# Substitutions in a minibinder against a cytidine deaminase

The target, cytidine deaminase from Natronolimnobius: MARSDADLIEAARDIQTQAHVPYSEYRVGAALETADGEVFVGCNLENANYSNSLHAEEVAIAEAVKTGHRDFARLAVSSGRRDGVTPCGMCRQTLAEFCDDNLRVLCDEGEDAEPTEYTLSELLPNTISQETLE

The starting binder, 85 residues long: GDFEEARDMAEEYLDELSYEVAFELLLAAESALYNGDYEDFREEAIDILEDNADDLKDILAEAIEDNPEDGFRLVLFIYMYVSYR

In silico complex, binder last:
């Protein structure tokens, strides 16, 4: 289902209410859109072995990939704890494994602001496909 | 509660905290949880934050001393904040 940028951000806002964050209470939601307009959502899932916690972006992309999708157009990320979150560094590398460098990444700045947009290449400038040799 | 208060106070100091330091704190908290060595955790957290703002060090040290569980939660919050910065 095709969505506006605002609708994708809202999907990320909504799914974070399902996050399992008894330790940090830092809720994150993500909404990943395929090239044909299907949306997969994810929220973070903490456990007592903190470094094994699953991030929202990982949950979303795992669902999309396991159902057969390999082409993605947009990602939205949101946290009710903080405006202006960007995907974590580890999640940027996971996204790069499956997404093109022109993936649009929409970062929720809160209800009163337009989202900040990056391309995946802007978030990972050191990859060979995103090389910025001077 | 005590965790929420510590979290809110600590947040002002996290924009300058390096990812590497936040990750070291996370590993120290994990080790302390597995080993039950909560006094070692407080001392180790202070050492890891040695070159950082005194206020952040004090906030985390007090949280661990008051209730080690709140200290662990605060470390995970710090890690999440820095990771998604």
């Amino acid at each position: 289902m095709a969505r506006s940028d605002a609708d994708l951000i809202e999907a990320a806002r909504d799914i974070q209410t399902q996050a399992h964050v008894p330790y940090s209470e830092y809720r994150v939601g993500a909404a990943l859109e395929t090239a044909d307009g299907e949306v997969f959502v994810g929220c973070n899932l903490e456990n007592a072995n903190y470094s094994n916690s699953l991030h929202a972006e990982e949950v979303a992309i795992a669902e999309a990939v396991k159902t057969g999708h390999r082409d993605f157009a947009r990602l939205a990320v949101s946290s009710g704890r903080r405006d202006g979150v960007t995907p974590c560094g580890m999640c940027r590398q996971t996204l790069a494994e499956f997404c093109d460098d022109n993936l649009r990444v929409l970062c929720d700045e809160g209800e009163d602001a337009e989202p900040t947009e990056y391309t995946l290449s802007e978030l990972l400038p050191n990859t060979i496909s995103q090389e910025t040799l001077e | 509660g005590d965790f929420e208060e510590a979290r809110d106070m600590a947040e002002e100091y996290l924009d300058e905290l390096s990812y590497e330091v936040a990750f070291e704190l996370l590993l120290a908290a994990e080790s302390a949880l597995y080993n039950g060595d909560y006094e070692d955790f407080r001392e180790e957290a202070i050492d890891i934050l040695e070159d950082n703002a005194d206020d952040l060090k004090d906030i985390l040290a007090e949280a661990i001393e008051d209730n080690p569980e709140d200290g662990f939660r605060l470390v995970l919050f710090i890690y999440m904040y820095v990771s998604y910065r």

The site was made largely of target loops. Helix 1 of the binder lay against the target's Glu25 and Arg81, and helix 2 against its Tyr50 and Ser51. Helix 5 ran from target Tyr50 past Tyr23 and Tyr26 toward Glu57 and Cys88.

All structures and outcomes here were computed, and none was tested in the lab. Each mutant was compared with the parent, meaning the best design up to that point.

## Leu26→Pro and Arg73→Ile

Binder Leu26 rested on target Tyr50 and Ser51, while Arg73 formed a salt bridge with target Glu25 and a hydrogen bond to the Tyr23 backbone. Replacing both was expected to reduce affinity sharply, and no reliable complex emerged. Proline may have distorted helix 2, and isoleucine cannot make arginine's polar contacts, so either could be responsible.

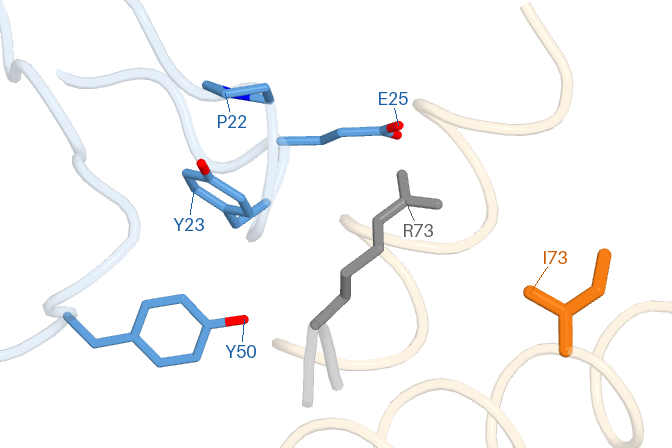
Arg73→Ile overlaid on the parent's pose near target Tyr23 and Glu25, with the old side chain gray, the new one orange and target residues blue. Only one of the repeated predictions is pictured each time, with dashes for its possible hydrogen bonds; a bond that most other predictions lack is treated as absent in the text.

## Tyr79→Arg

Tyr79, in binder helix 5, only grazed target Met90. Arginine was expected to reduce affinity, and the binder's placement became uncertain. So faint a contact does not explain the loss.

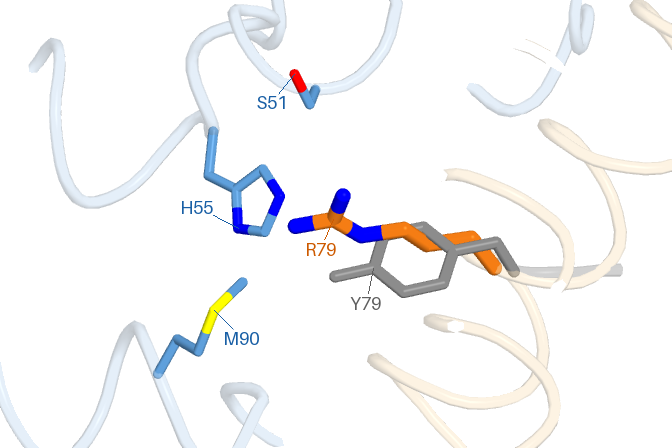
Tyr79→Arg near target Ser51, His55 and Met90.

## Arg7→Tyr

Arg7, in binder helix 1, paired with target Glu25 and lay against Arg81 despite their like charges. The tyrosine mutant was expected to have reduced affinity. It had no dependable pose, but losing the salt bridge probably outweighed any relief from repulsion.

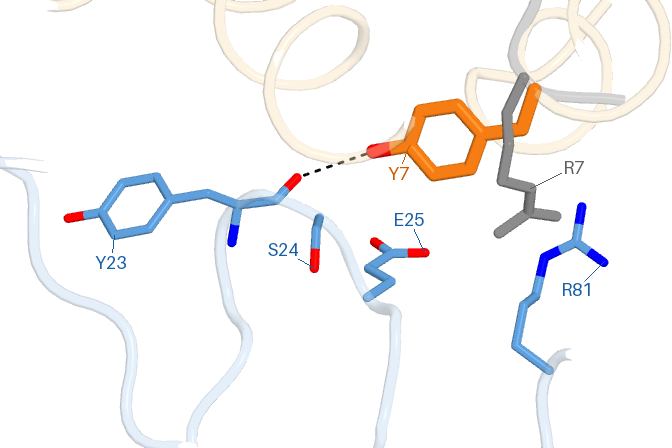
Arg7→Tyr near target Glu25 and Arg81.

## Leu26→Phe and Ser83→Asn

Binder Leu26 sat on target Tyr50 and Ser51, and Ser83 brushed target Pro87, Cys88 and Gly89. Together these substitutions were expected to reduce affinity. Both added bulk, but without a trustworthy structure neither could be singled out.

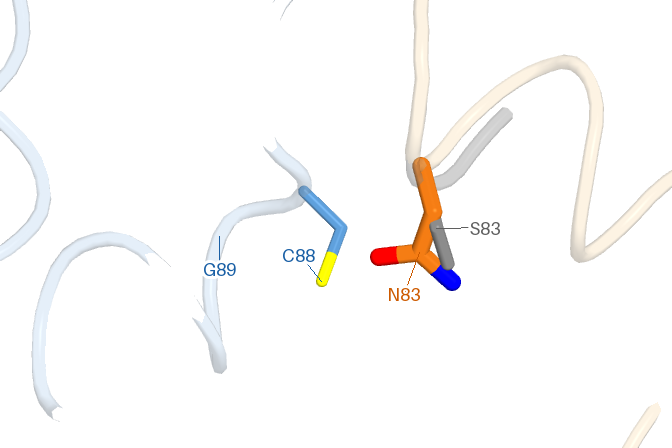
Ser83→Asn beside target Cys88 and Gly89.

## Phe3→Lys and Tyr84→Asn

Binder Phe3 leaned on target Glu25. Tyr84, at the end of helix 5, nestled among target Val28, Val85, Pro87 and Cys88 and hydrogen-bonded to Glu57. A large reduction in affinity was expected for this mutant, which found no convincing pose. Asparagine seems too short to fill the tyrosine's pocket, although Lys3 may also have contributed.

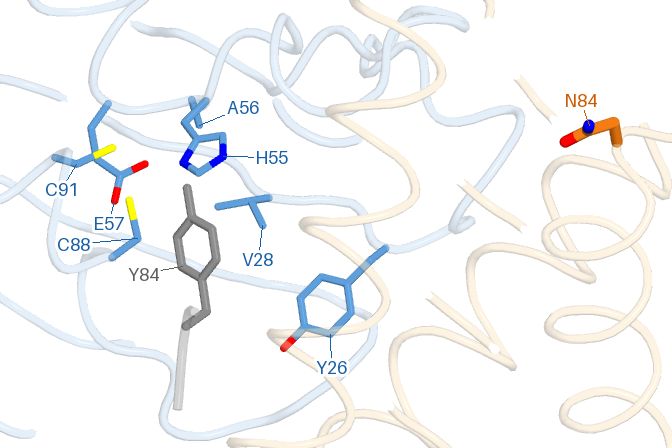
Tyr84→Asn overlaid on the parent's pose, among target Val28, His55, Glu57 and Cys88.

## Leu33→Lys

Leu33, in binder helix 2, lay against target Tyr50. Lysine was expected to enhance affinity, and this mutant became the parent.

Lys33 kept the ring contact. Elsewhere, binder Glu30 gained a hydrogen bond to target Asn49, the backbone of Phe72 gained one to target Tyr50, and Phe3 reached target Ser24. Lysine may suit this spot because its hydrocarbon stem can cover a ring while its charged tip stays in water.

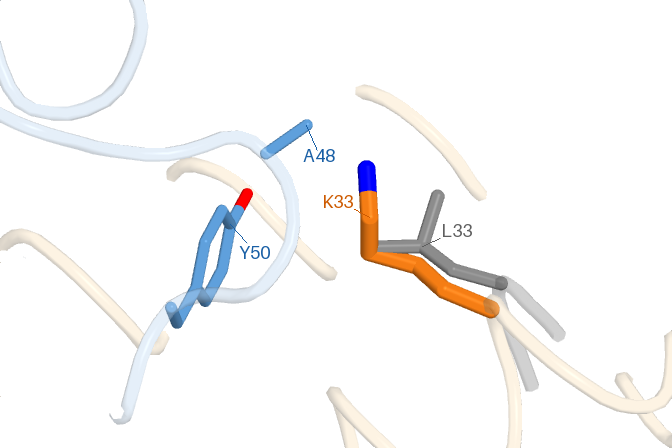
Leu33→Lys beside target Ala48 and Tyr50.

## Arg73→Glu

Binder Arg73 held target Glu25 and Tyr23, and now also made a backbone hydrogen bond with Tyr50. Reversing its charge was expected to reduce affinity greatly, and left no credible pose. Glutamate would face another acid and could not donate a hydrogen bond to the Tyr23 backbone. The isoleucine mutant had given up those same side-chain bonds.

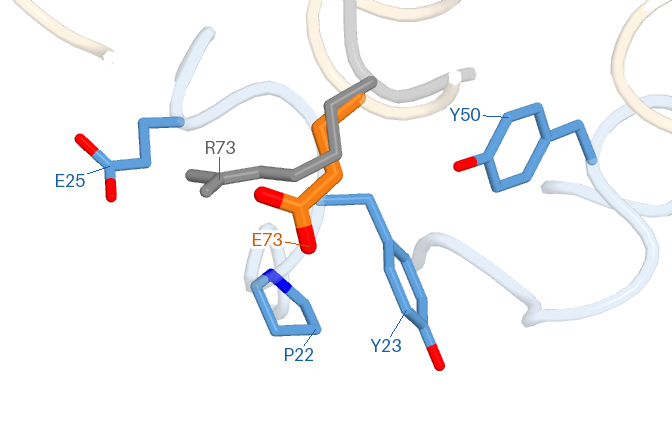
Arg73→Glu near target Pro22, Tyr23 and Glu25.

## Leu26→Phe

In this parent, binder Leu26 touched only target Tyr50. Phenylalanine was expected to leave affinity about unchanged, so leucine stayed.

The ring reached both Tyr50 and Ser51 of the target, while binder Glu30 traded its hydrogen bond to target Asn49 for one to the Ser51 backbone. This tolerance casts suspicion on Ser83→Asn in the earlier pair, though the parent had since changed.

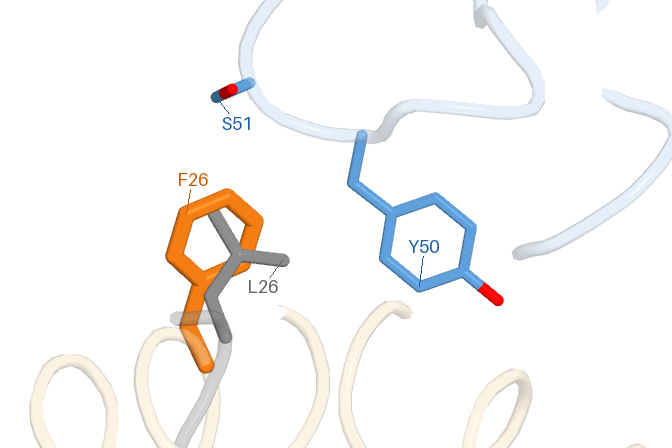
Leu26→Phe beside target Tyr50 and Ser51.

## Phe3→Val and Tyr81→Met

Binder Phe3 covered target Ser24 and Glu25, and binder Tyr81 lay on target Tyr26 and Arg82. Exchanging the two rings was expected to reduce affinity, with the binding geometry left unresolved. Flat aromatic surface may matter at either position or at both.

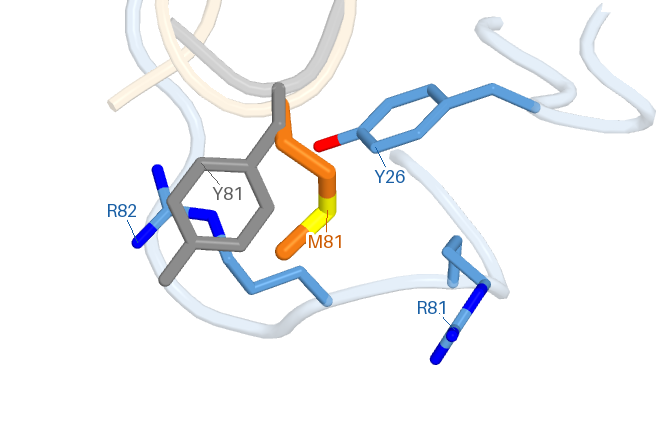
Tyr81→Met near target Tyr26, Arg81 and Arg82.

## Leu76→Lys

Leu76, in binder helix 5, fitted among target Tyr23, Ser24, Glu46 and Tyr50. Reduced affinity was expected with lysine there.

Lys76 kept those neighbors and added hydrogen bonds to target Ser53 and the Tyr50 backbone, but the contacts gained elsewhere with Lys33 disappeared. The new bonds probably did not repay the cost of partly burying a charge.

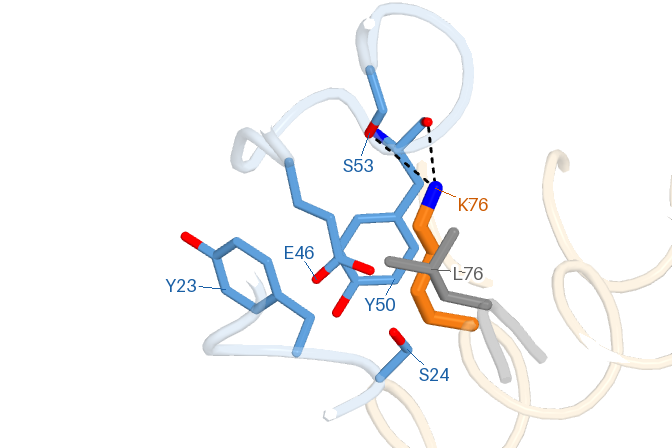
Leu76→Lys among target Tyr23, Glu46, Tyr50 and Ser53.

## Phe72→Ala and Leu76→Met

Binder Phe72 met target Tyr50 through both its ring and its backbone, and Leu76 occupied the neighboring hollow by target Tyr23 and Glu46. The pair was expected to enhance affinity substantially, and both substitutions were carried forward.

Ala72 kept just the backbone hydrogen bond, and Met76 touched the same residues as leucine. Helix 2 gained contacts: Ala29 met target Tyr50, Leu26 regained Ser51, and Glu30 bonded to the Ser51 backbone. A smaller residue beside a more flexible one may have let this target loop settle between the helices, but their separate effects are unknown.

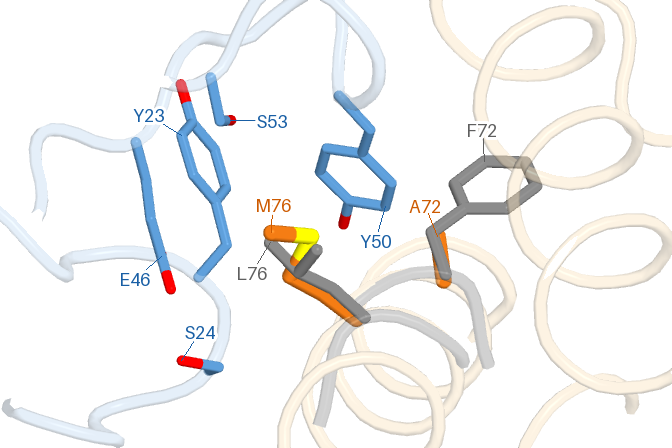
Phe72→Ala and Leu76→Met around target Tyr23, Glu46 and Tyr50.

## Glu11→Tyr and Tyr79→Thr

Binder Glu11 formed a salt bridge with target Arg81, while Tyr79 now just skimmed target His55. Changing both was expected to reduce affinity markedly.

Tyr11 hardly reached target Arg81, and Thr79 made no lasting contact. Binder Arg7 stopped resting on Arg81, and Asp8 lost its salt bridge to it. Helix 1 seems to have loosened, though Tyr79 may also matter, since both mutants lacking it fared worse.

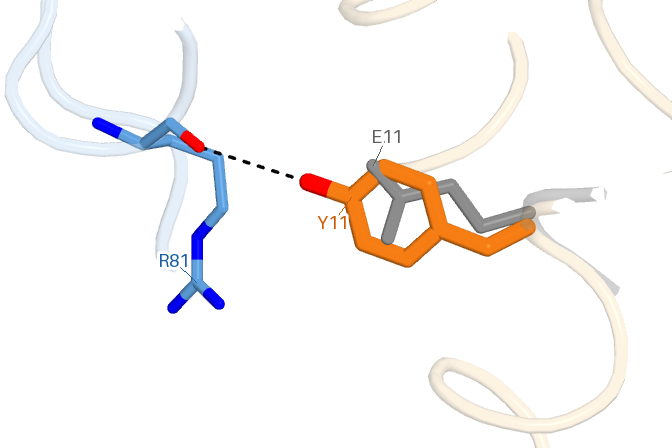
Glu11→Tyr beside target Arg81.

## Lys33→Leu and Ala72→Tyr

Binder Lys33 lay across target Ala48 and Tyr50, and Ala72 made its backbone bond to Tyr50. For this mutant, the expected reduction in affinity was large.

Leu33 lost target Tyr50, and Tyr72 scarcely touched it, with the backbone bond gone. Binder Leu26 and Glu30 also shed contacts with that loop. A ring at 72 may have crowded it, but leucine at 33 had already proved less favorable than lysine.

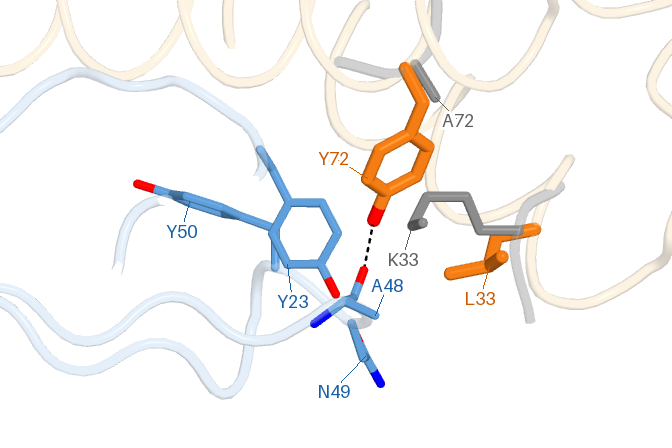
Lys33→Leu and Ala72→Tyr around target Ala48, Asn49 and Tyr50.

## Lys33→Ser and Met76→Gln

Binder Lys33 and Met76 both touched target Tyr50, with lysine also reaching Ala48 and methionine Tyr23, Ser24 and Glu46. These substitutions were expected to reduce affinity steeply.

Ser33 fell short of target Ala48, Gln76 lost Glu46, and binder Glu30 and Ala72 lost hydrogen bonds involving backbone. Like lysine before it, glutamine may be too polar for position 76, although the shorter residue at 33 could share the blame.

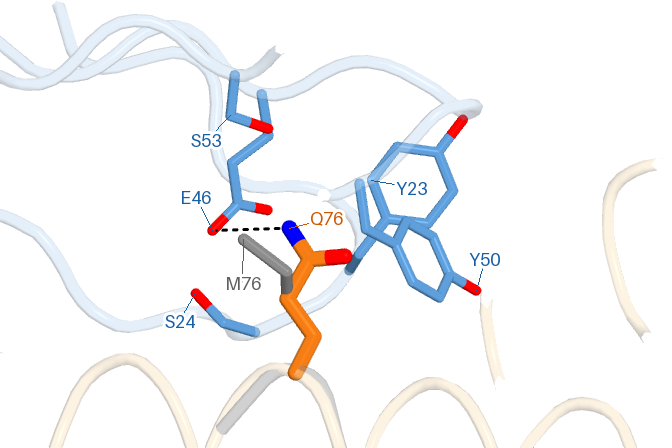
Met76→Gln among target Tyr23, Ser24, Glu46 and Tyr50.

## Lys33→Phe and Tyr81→Phe

Binder Lys33 spanned target Ala48 and Tyr50, while binder Tyr81 rested on target Tyr26 and Arg82. Phenylalanine at both was expected to reduce affinity.

Phe33 kept target Ala48 but exchanged Tyr50 for Tyr23, whereas Phe81 retained its neighbors. Leaving Tyr50 is a plausible cause, though the missing hydroxyl at 81 cannot be ruled out.

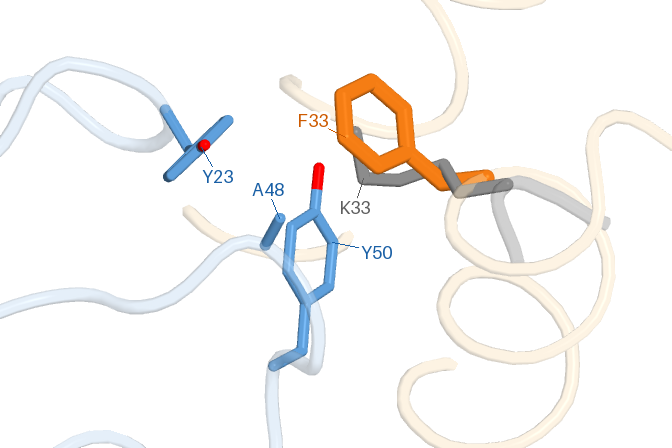
Lys33→Phe near target Tyr23, Ala48 and Tyr50.

## Glu4→His and Leu26→Met

Glu4, in binder helix 1, sat close to the like-charged target Glu25, and Leu26 touched target Tyr50 and Ser51. This mutant was expected to enhance affinity and became the parent.

His4 lay against target Glu25 and hydrogen-bonded to it, while Met26 kept leucine's partners. Turning a repulsion into a hydrogen bond is an appealing explanation, but neither substitution was tried alone.

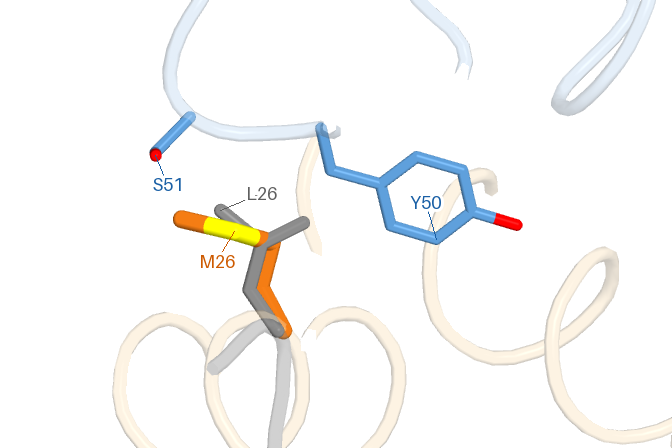
Leu26→Met beside target Tyr50 and Ser51.

## Arg7→Ser and Ala72→Ile

Binder Arg7 still contacted target Glu25 and Arg81, and Ala72 still bonded to Tyr50 through its backbone. Affinity was expected to be reduced, so the parent stood.

Ser7 had no persistent contact with the target. Ile72 kept the backbone bond and pressed on target Tyr50, but binder Ala29 lost that ring. Both changes echoed earlier losses, which involved removing Arg7 or enlarging position 72.

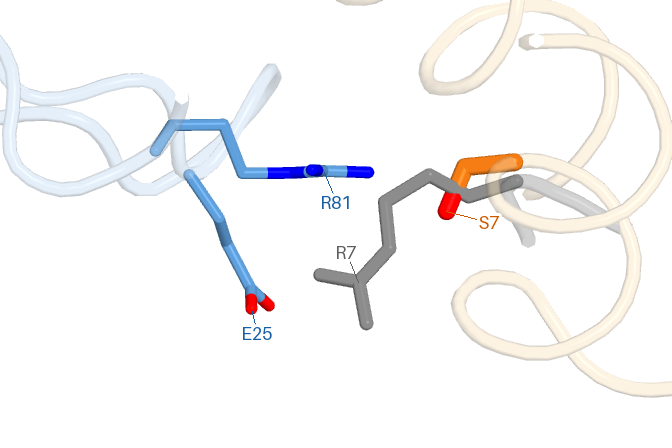
Arg7→Ser near target Glu25 and Arg81.

## The final design

The best design carried Glu4→His, Leu26→Met, Leu33→Lys, Phe72→Ala and Leu76→Met. Its interface was predicted with confidence, and it was expected to have greatly enhanced affinity over the starting binder.

Its sequence: GDFHEARDMAEEYLDELSYEVAFELMLAAESAKYNGDYEDFREEAIDILEDNADDLKDILAEAIEDNPEDGARLVMFIYMYVSYR

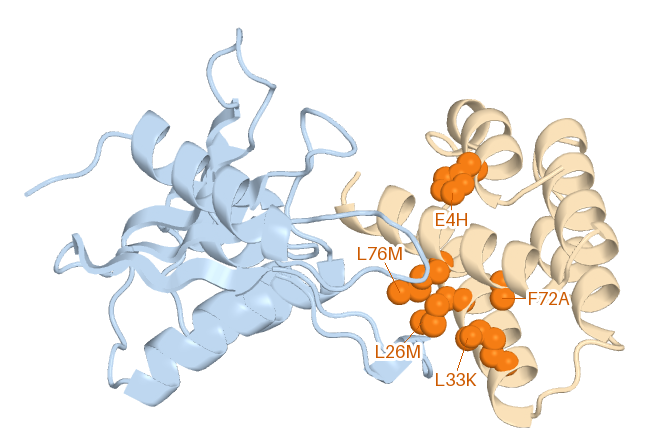
The final complex, with the target pale blue, the binder pale orange and side chains that differ from the start as orange spheres.

## What this target wants

The predictions favored a close fit around target Tyr50. On the binder, that meant lysine at 33, a nonpolar residue at 26, Glu30 hydrogen-bonding to target Ser51, and alanine at 72 together with methionine at 76. Mutants with polar residues at 76, or with bulk restored at 72, fared worse.

Along the charged edge, the predictions favored complementary partners. Target Glu25 was met by binder Arg7 and Arg73, with histidine rather than an acid at 4, and target Arg81 by binder Asp8 and Glu11. Replacing either binder arginine was unfavorable even as a lone substitution.

Farther along helix 5, the favored designs kept Phe77, Met80 and Tyr81 against target Tyr26, and Tyr84 in the pocket by target Glu57. Positions 77 and 80 were never varied, and 81 and 84 changed only in pairs, so their individual importance is less certain. The predictions also argued against replacing binder Tyr79, however little of the target it touched.